# Substitutions in a nanobody against a Zymobacter transcription termination factor

The target, a transcription termination factor from Zymobacter: MKIKMMLGSIVLATTSLMTISAQAAVATTPEQAVQGYFSTLERGDENGFFELMKMPEAMNKLPAQQQTEAKHQVFAGMQGAVKQEGGLKSLEVSKAQAGQDSAHMIVHYKAVTNSGQTHEEDVPVVKVGTYWKVGQ

The starting nanobody, numbered sequentially like the target: EVQLVESGGGLVQTGGSLRLSCTASGSIFDFFYMGWYRQVPGTQYELVAGIFSGGTTVYEDSVKGRFTISRDNAKNTLYLQMNSLKPEDTGMYYCAGFDFRSFRLSWGQGTQVTVSS

In silico complex, binder last:
């Protein structure tokens, strides 16, 4: 068992007052991937955010340190964009629709920010192993 | 829906230079990643150079030191400066951008680069 452990002691749930997750975010449904994308962004979980995304192939060509820096810059930019509109007011995530095959689906979301702006998109979601990620 | 339009391709002799431009249309947007791709005749598309929103760049090995990618976010324009061109650089060059909201790669129509001996 690695791990990371793992962060804390093995204390069961008694230290569960810590709400910051050290574990990767995962999505077992396409809808959860889109929901998790917004929730990780809202709570500042950068690692969880990128665990829910299938990144462009160009990212794999960067050295690991540059990948980390690029991800940090992206996450900070995304948080800033949402904050510029006052934060997320509501999110509706529709049931996934079939894409090219059972491993490629489309999820519609409607996000409203506190500035009153509405953002609606159909986003691709792809199955990677047993989990779903936002991306192609 | 964002449109990408490339320009700056053409015919040039070996050793010459070209500068490609890719301008995004539509409302203000913020791409996580933009890149230049080329289609080598008879093969699939290959990445030439990419740039992430924070300025980090990536280059295909055969163009390192000869090509420079840059981005002007205020003008919604991506550039590729191509120096010391070789016949092997001949191909159709496409601009692509990865949009944070749709999580899709948007592609331009392409601009032809032809390098003669």
């Amino acid at each position: 068992m690695k791990i990371k452990m793992m962060l804390g002691s093995i204390v069961l749930a008694t230290t569960s007052l810590m709400t910051i997750s050290a574990q990767a975010a995962v999505a077992t449904t396409p809808e959860q991937a889109v929901q998790g994308y917004f929730s990780t962004l809202e709570r500042g979980d950068e690692n969880g955010f990128f665990e829910l995304m299938k990144m462009p192939e160009a990212m794999n060509k960067l050295p690991a340190q540059q990948q980390t820096e690029a991800k940090h810059q992206v996450f900070a930019g995304m948080q800033g964009a949402v904050k510029q509109e006052g934060g997320l007011k509501s999110l509706e995530v529709s049931k996934a629709q079939a894409g090219q095959d059972s491993a490629h689906m489309i999820v519609h979301y409607k996000a409203v920010t506190n500035s009153g702006q509405t953002h609606e998109e159909d986003v691709p979601v792809v199955k990677v192993g047993t989990y779903w990620k936002v991306g192609q | 829906e964002v449109q990408l339009v490339e320009s700056g391709g053409g015919l040039v002799q070996t050793g010459g230079s070209l500068r490609l431009s890719c301008t995004a249309s539509g409302s203000i947007f913020d791409f996580f990643y933009m890149g230049w791709y080329r289609q080598v005749p008879g093969t699939q598309y290959e990445l030439v150079a990419g740039i992430f929103s924070g300025g980090t760049t990536v280059y295909e090995d055969s163009v390192k030191g000869r090509f420079t990618i840059s981005r002007d976010n205020a003008k919604n324009t991506l550039y590729l400066q191509m120096n010391s061109l070789k016949p092997e650089d001949t191909g159709m060059y496409y601009c692509a951008g990865f949009d944070f909201r749709s999580f899709r790669l948007s592609w331009g129509q392409g601009t032809q680069v032809t390098v003669s001996s």

Every structure and binding effect described here is a computed prediction, and none has been measured.

## R104T

The binder's R104, in CDR3, rests against the target's P124 and Q136. In your opinion, does R104T push affinity up or down?

Down, by prediction, so the starting design remains the parent sequence. The candidate cannot be placed reliably on the target. Threonine may be too short to cover the surface that arginine reaches.

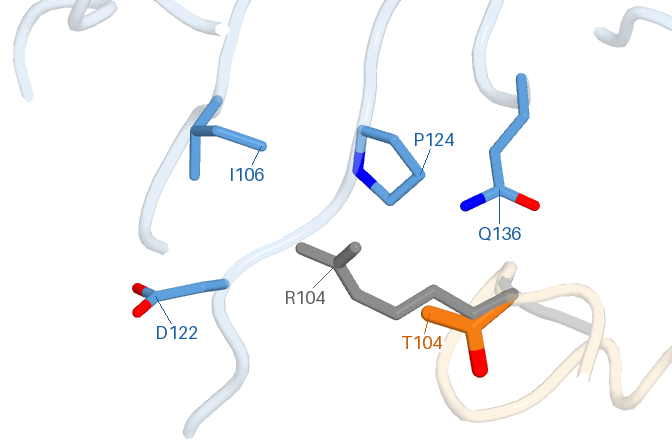
R104T near the target's P124 and Q136, with the old side chain gray, the new one orange and target residues blue. The close-ups each come from a single predicted structure, whose polar contacts are dashed; the text goes by what most predictions agree on, which may be fewer bonds.

## V58G, F100R and F103W

The binder's V58, in CDR2, touches the target's K61. In CDR3, F100 meets target V74 and M78 and hydrogen-bonds to Y37 through its backbone, while F103 contacts Y37, M53, V123, P124 and V134. Suppose we introduce V58G, F100R and F103W: what happens to binding?

It would probably weaken, and no dependable binding position emerges. Charge and extra bulk may suit this greasy surface poorly, but we cannot separate the three effects.

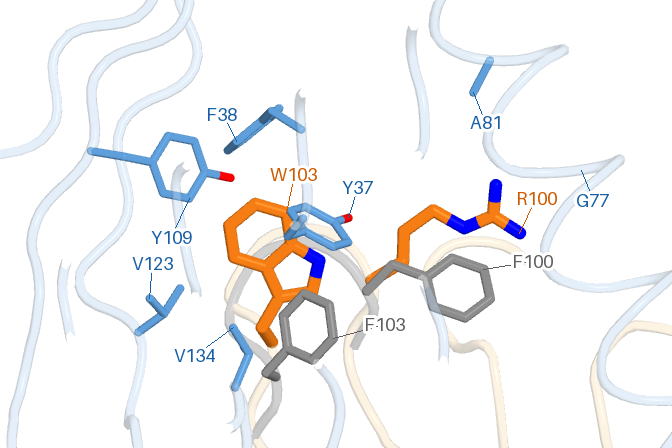
F103W and F100R, laid onto the earlier pose, near target Y37, A81 and V123.

## F32P, F100P and F103P

The binder's F32, in CDR1, touches target M55, P56, M59 and V74, while F100 and F103 cover the patch around target Y37. We need a binder at least as good as the parent sequence. Do F32P, F100P and F103P together clear that bar?

Yes, by a wide predicted margin, and this becomes the parent sequence. The binder shifts: P32 touches target V74, P100 meets M78 and A81, and P103 meets Y37, Y109 and V123. Binder F98 gains target M78 and S102 hydrogen-bonds to E121, although R104 loses Q136. Compact, rigid prolines may hold the loops in a better-fitting shape, but none earns the credit alone.

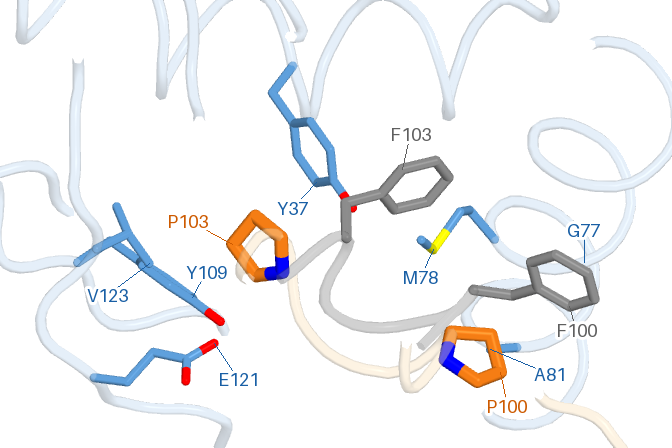
F103P and F100P, with the old binder laid onto the new pose, near target Y37, M78 and Y109.

## V58A

The binder's V58 now lies against the target's A58, K61 and L62. Would you expect V58A to help engagement?

Yes, it should help, and we carry it forward. The alanine touches only target A58, while binder T56 gains Q66. A smaller side chain may let CDR2 settle more comfortably against the helical surface.

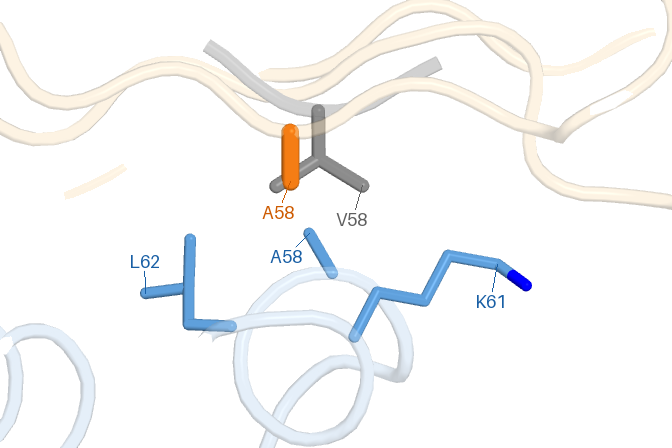
V58A beside target A58, K61 and L62.

## T56I

The binder's T56, in CDR2, contacts target L62 and Q66. Does T56I help or hurt?

Neither, in the prediction, so the parent sequence keeps threonine. Isoleucine retains those partners and adds target E69 and A70, yet the wider contact brings no clear benefit.

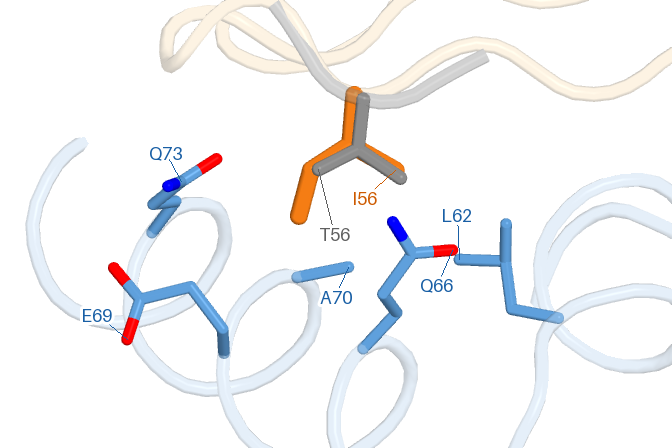
T56I beside target L62, Q66, E69 and A70.

## F52I, F98V and L105I

The binder's F52, in CDR2, spans target A58, M59, L62, A70 and V74. In CDR3, F98 meets M53, M55, P56 and M78, and L105 grazes Q136. Which way do F52I, F98V and L105I move affinity?

Sharply down, by prediction, and the modelled complex becomes uncertain. All three stay hydrophobic, so shape probably matters: side chains that branch near the backbone may not fill the space the rings occupied.

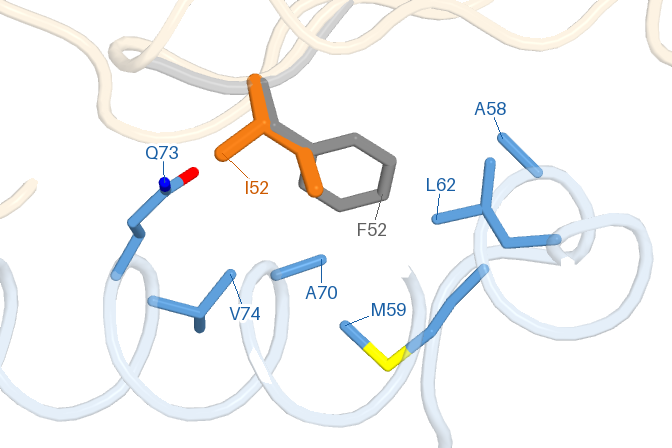
F52I, laid onto the earlier pose, near target M59, L62, A70 and V74.

## D99N, P103L and L105F

In the binder's CDR3, D99 brushes target M78, P103 sits against Y37, Y109 and V123, and L105 skims Q136. Suppose we make D99N, P103L and L105F: how does binding respond?

It would probably weaken greatly. N99 has no steady partner, L103 keeps target Y37 and V123 but loses Y109, and F105 reaches P56. Binder R101 and R104 gain hydrogen bonds, but S102 loses its bond to target E121. Without proline, CDR3 may settle less favorably.

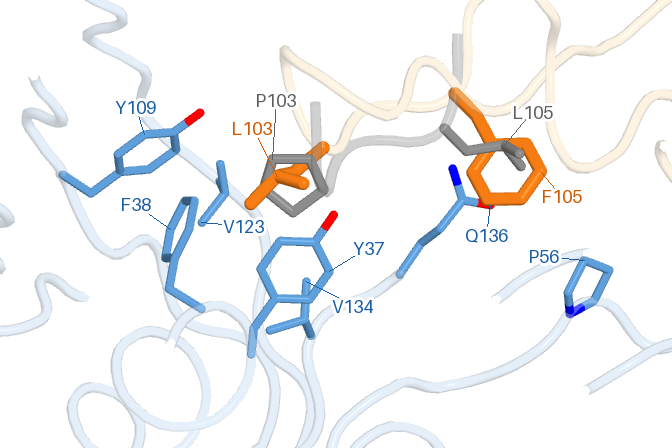
P103L and L105F near target Y37, P56, Y109 and V123.

## A58I, F98E and P103F

The binder's A58 touches the target's A58, F98 lies on the methionine-rich patch, and P103 adjoins target Y37, Y109 and V123. With A58I, F98E and P103F, does the candidate at least match the parent sequence?

No, its predicted binding falls far short. The binder moves, with I58 meeting target P56, A58 and L62, and F103 meeting Y37, F38, M78 and Y109. E98 makes only glancing contacts, and binder Y33 and L47 lose target A58. A charge among methionines is one plausible cost, and added bulk is another.

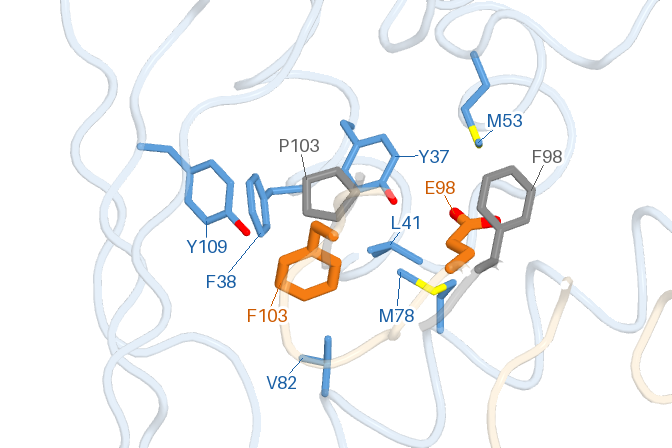
P103F and F98E near target Y37, F38, M53 and M78.

## T57W, A58Y and P100F

The binder's T57, in CDR2, grazes target L62, its A58 meets target A58, and P100 touches M78 and A81. Would you expect T57W, A58Y and P100F to aid engagement?

No, they should hinder it severely. W57 hardly reaches the target, Y58 adds K61 and L62, and F100 regains the backbone bond to Y37. Meanwhile, binder P103 loses target Y109 and S102 loses its bond to E121. The large rings may disturb the fit of their neighbors.

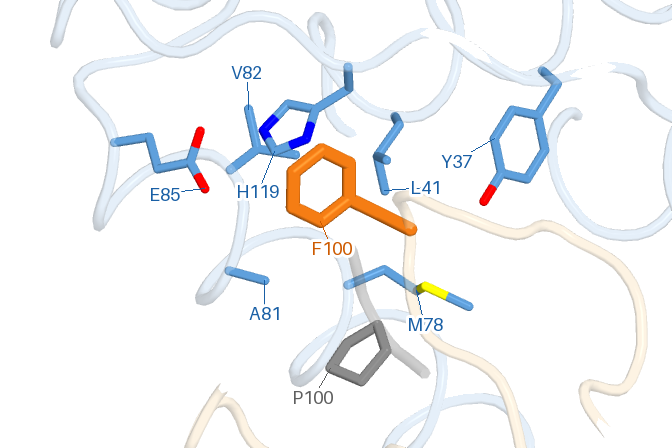
P100F near target Y37, M78 and A81.

## P32V, P100S and P103K

The binder's P32 touches target V74, P100 touches M78 and A81, and P103 touches Y37, Y109 and V123. Do P32V, P100S and P103K help or hurt?

They are predicted to hurt badly, leaving no trustworthy arrangement of the complex. Removing the prolines probably loosens both loops, and lysine brings charge to a largely hydrophobic site.

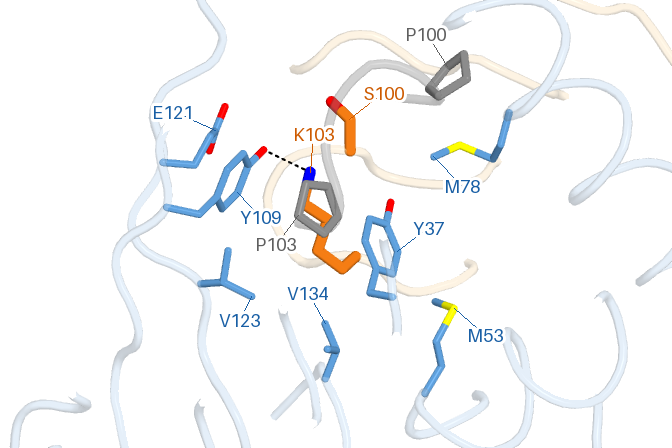
P103K and P100S near target Y37, M78, Y109 and V123.

## P32Q, G50L and P100A

Binder P32 and P100 rest on the target helix bearing V74, M78 and A81, while G50, in CDR2, brushes target A58. What is your view of P32Q, G50L and P100A: affinity up or down?

Far down, in the model. Q32 touches target V74, G77 and M78, L50 reaches P56, and A100 keeps M78 and bonds to Y37 through its backbone. However, binder Y33 and F52 lose target A58, and L47 loses K61. Leucine may crowd that area, although the lost prolines could matter as much.

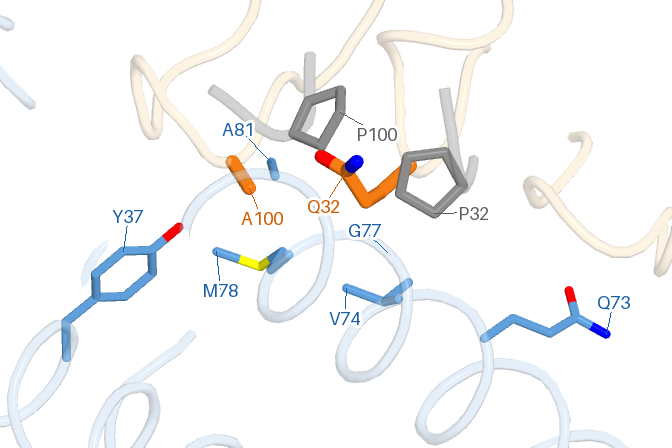
P32Q and P100A near target Y37, V74, G77 and M78.

## P103S

The binder's P103 nestles against target Y37, Y109 and V123. Suppose P103S is the only substitution: what becomes of binding?

It would probably weaken drastically, and the candidate finds no convincing position. This isolates position 103 and shows that smallness is not enough. Serine lacks both proline's nonpolar ring and its backbone restraint, and either loss could be responsible.

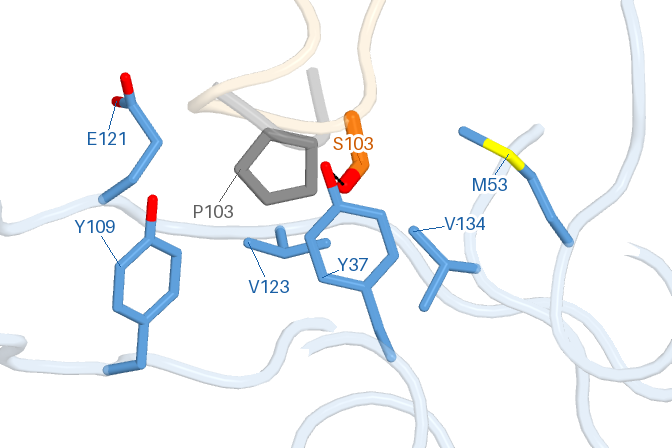
P103S near target Y37, Y109 and V123.

## G54E

The binder's G54, in CDR2, makes a backbone hydrogen bond to target Q73. Is G54E at least as good as the parent sequence?

No, it is predicted to fall short. Glutamate touches Q73, but the hydrogen bond disappears. Glycine may permit a backbone shape that the bond needs, and the target's nearby E69 could repel the new charge.

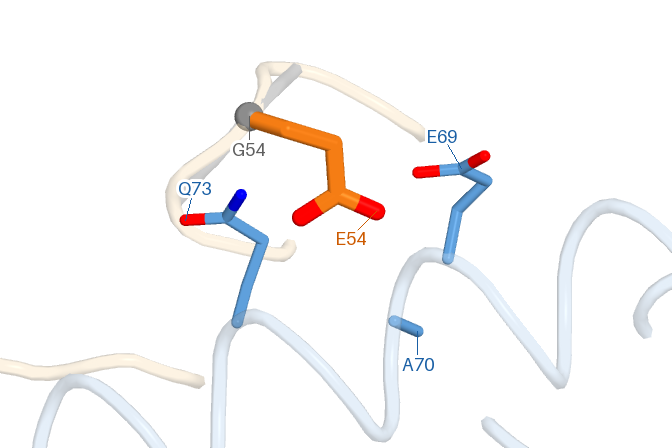
G54E beside target E69, A70 and Q73.

## Y33P, S53Q and R101Y

The binder's Y33, in CDR1, contacts target P56 and A58. S53, in CDR2, skims Q73, and R101, in CDR3, touches H119. Would you expect Y33P, S53Q and R101Y to improve engagement?

No, they should hinder it greatly. The binder repositions, with P33 meeting target V74 and Q53 forming a backbone bond to Q73. Y101 touches V82, E85 and H119 and makes a backbone bond to Y109. But binder P32, L47 and F52 lose target V74, K61 and A58, respectively. Removing the Y33 ring may unseat this side of the interface.

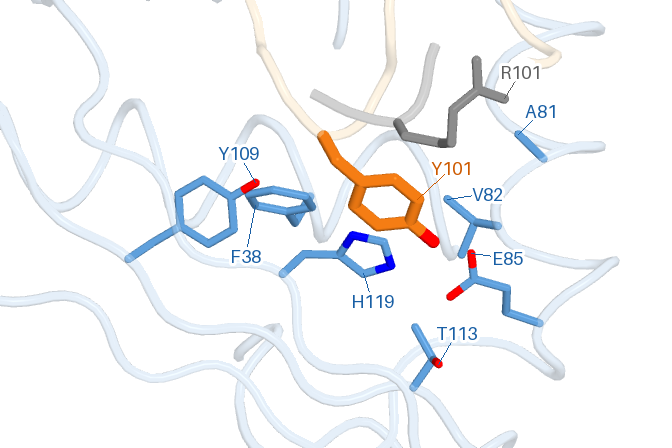
R101Y near target V82, E85, Y109 and H119.

## T56I, F98L and L105P

The binder's T56 touches target L62 and Q66, F98 covers M53, M55, P56 and M78, and L105 just reaches Q136. Do T56I, F98L and L105P help or hurt?

They are predicted to help, and the candidate becomes the parent sequence. I56 adds target E69, L98 retains M53 and M78, and P105 has no lasting contact. Since T56I alone was neutral, the gain probably involves the CDR3 substitutions. Leucine may fit the methionines well and proline may steady the loop, but the contacts do not settle it.

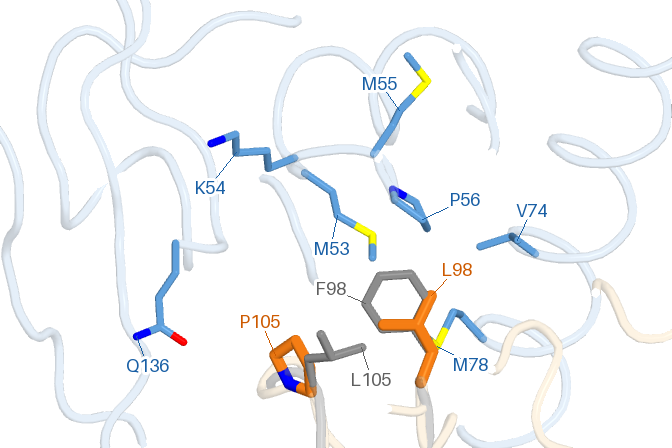
F98L and L105P near target M53, M78 and Q136.

## P103F

The binder's P103 now contacts target Y37, F38, Y109 and V123. Does P103F, restoring the original residue, send affinity up or down?

Steeply down, by prediction. Phenylalanine keeps only target F38 and picks up H119. Binder S102 loses its bond to E121, and R104 loses P124. The larger ring apparently cannot use proline's site and displaces the neighboring loop residues.

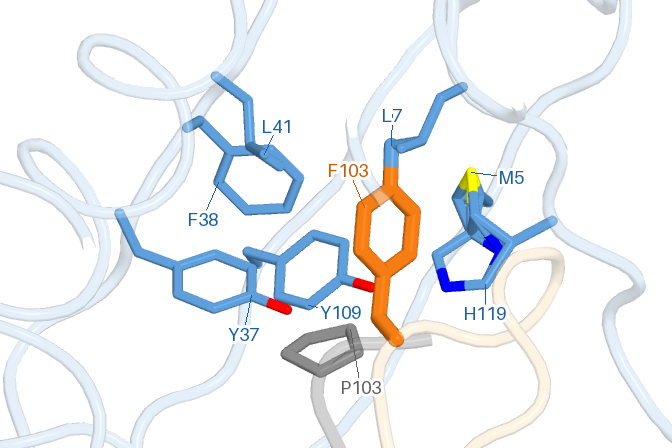
P103F near target Y37, F38, Y109 and H119.

## I56F, R101W and S102P

The binder's I56 meets target L62, Q66 and E69, R101 grazes A81 and H119, and S102 hydrogen-bonds to E121. Suppose we introduce I56F, R101W and S102P: what happens to binding?

It would probably weaken, so the parent sequence stands. F56 adds target A70, and W101 spreads over F38, A81, V82, A111, T113 and H119. P102 still touches E121 but has no hydroxyl to bond with it, a loss that may outweigh the added packing.

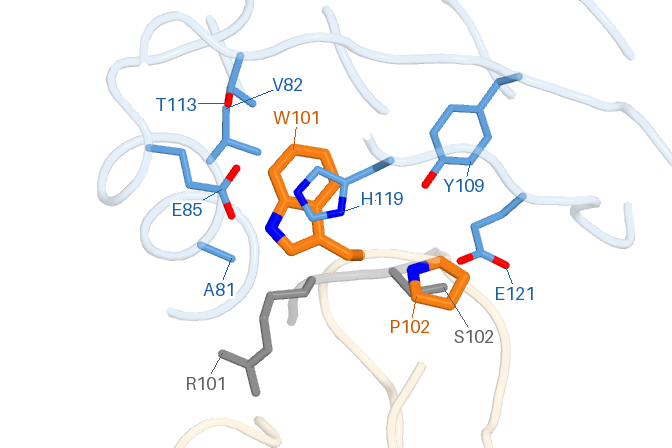
R101W and S102P near target V82, H119 and E121.

## What the target asks of a binder

The best design overall carries F32P, T56I, V58A, F98L, F100P, F103P and L105P. Its modelled interface is confident, and its predicted binding is far better than that of the starting nanobody.

Its sequence: EVQLVESGGGLVQTGGSLRLSCTASGSIFDFPYMGWYRQVPGTQYELVAGIFSGGITAYEDSVKGRFTISRDNAKNTLYLQMNSLKPEDTGMYYCAGLDPRSPRPSWGQGTQVTVSS

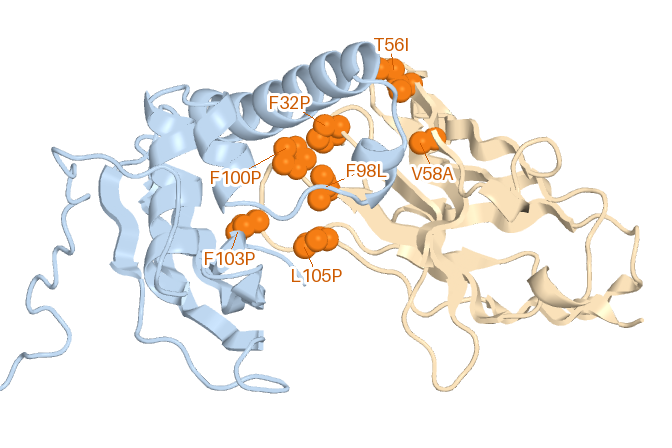
The final complex, with the target pale blue, the binder pale orange and side chains that differ from the start as orange spheres.

The predictions favor a compact, proline-rich CDR3. The clearest preference is for binder P103 against target Y37, F38, Y109 and V123, where both serine and phenylalanine cost a great deal. Around it, they favor binder S102 bonding to target E121, a long side chain at 104 reaching P124, and nonpolar L98 and P100 beside M78. Support for L98, P100, S102 and CDR1's P32 comes only from grouped substitutions.

On the target's helices from A58 to V74, the favored binder keeps aromatic Y33 and F52, framework L47, glycine at 54 for the backbone bond to Q73, and a small alanine at 58. Position 56 accepts threonine or isoleucine.

The predictions argue against charge on the hydrophobic patches, bulk at binder positions 58, 100 and 103, and extra contacts that come at the expense of the existing fit.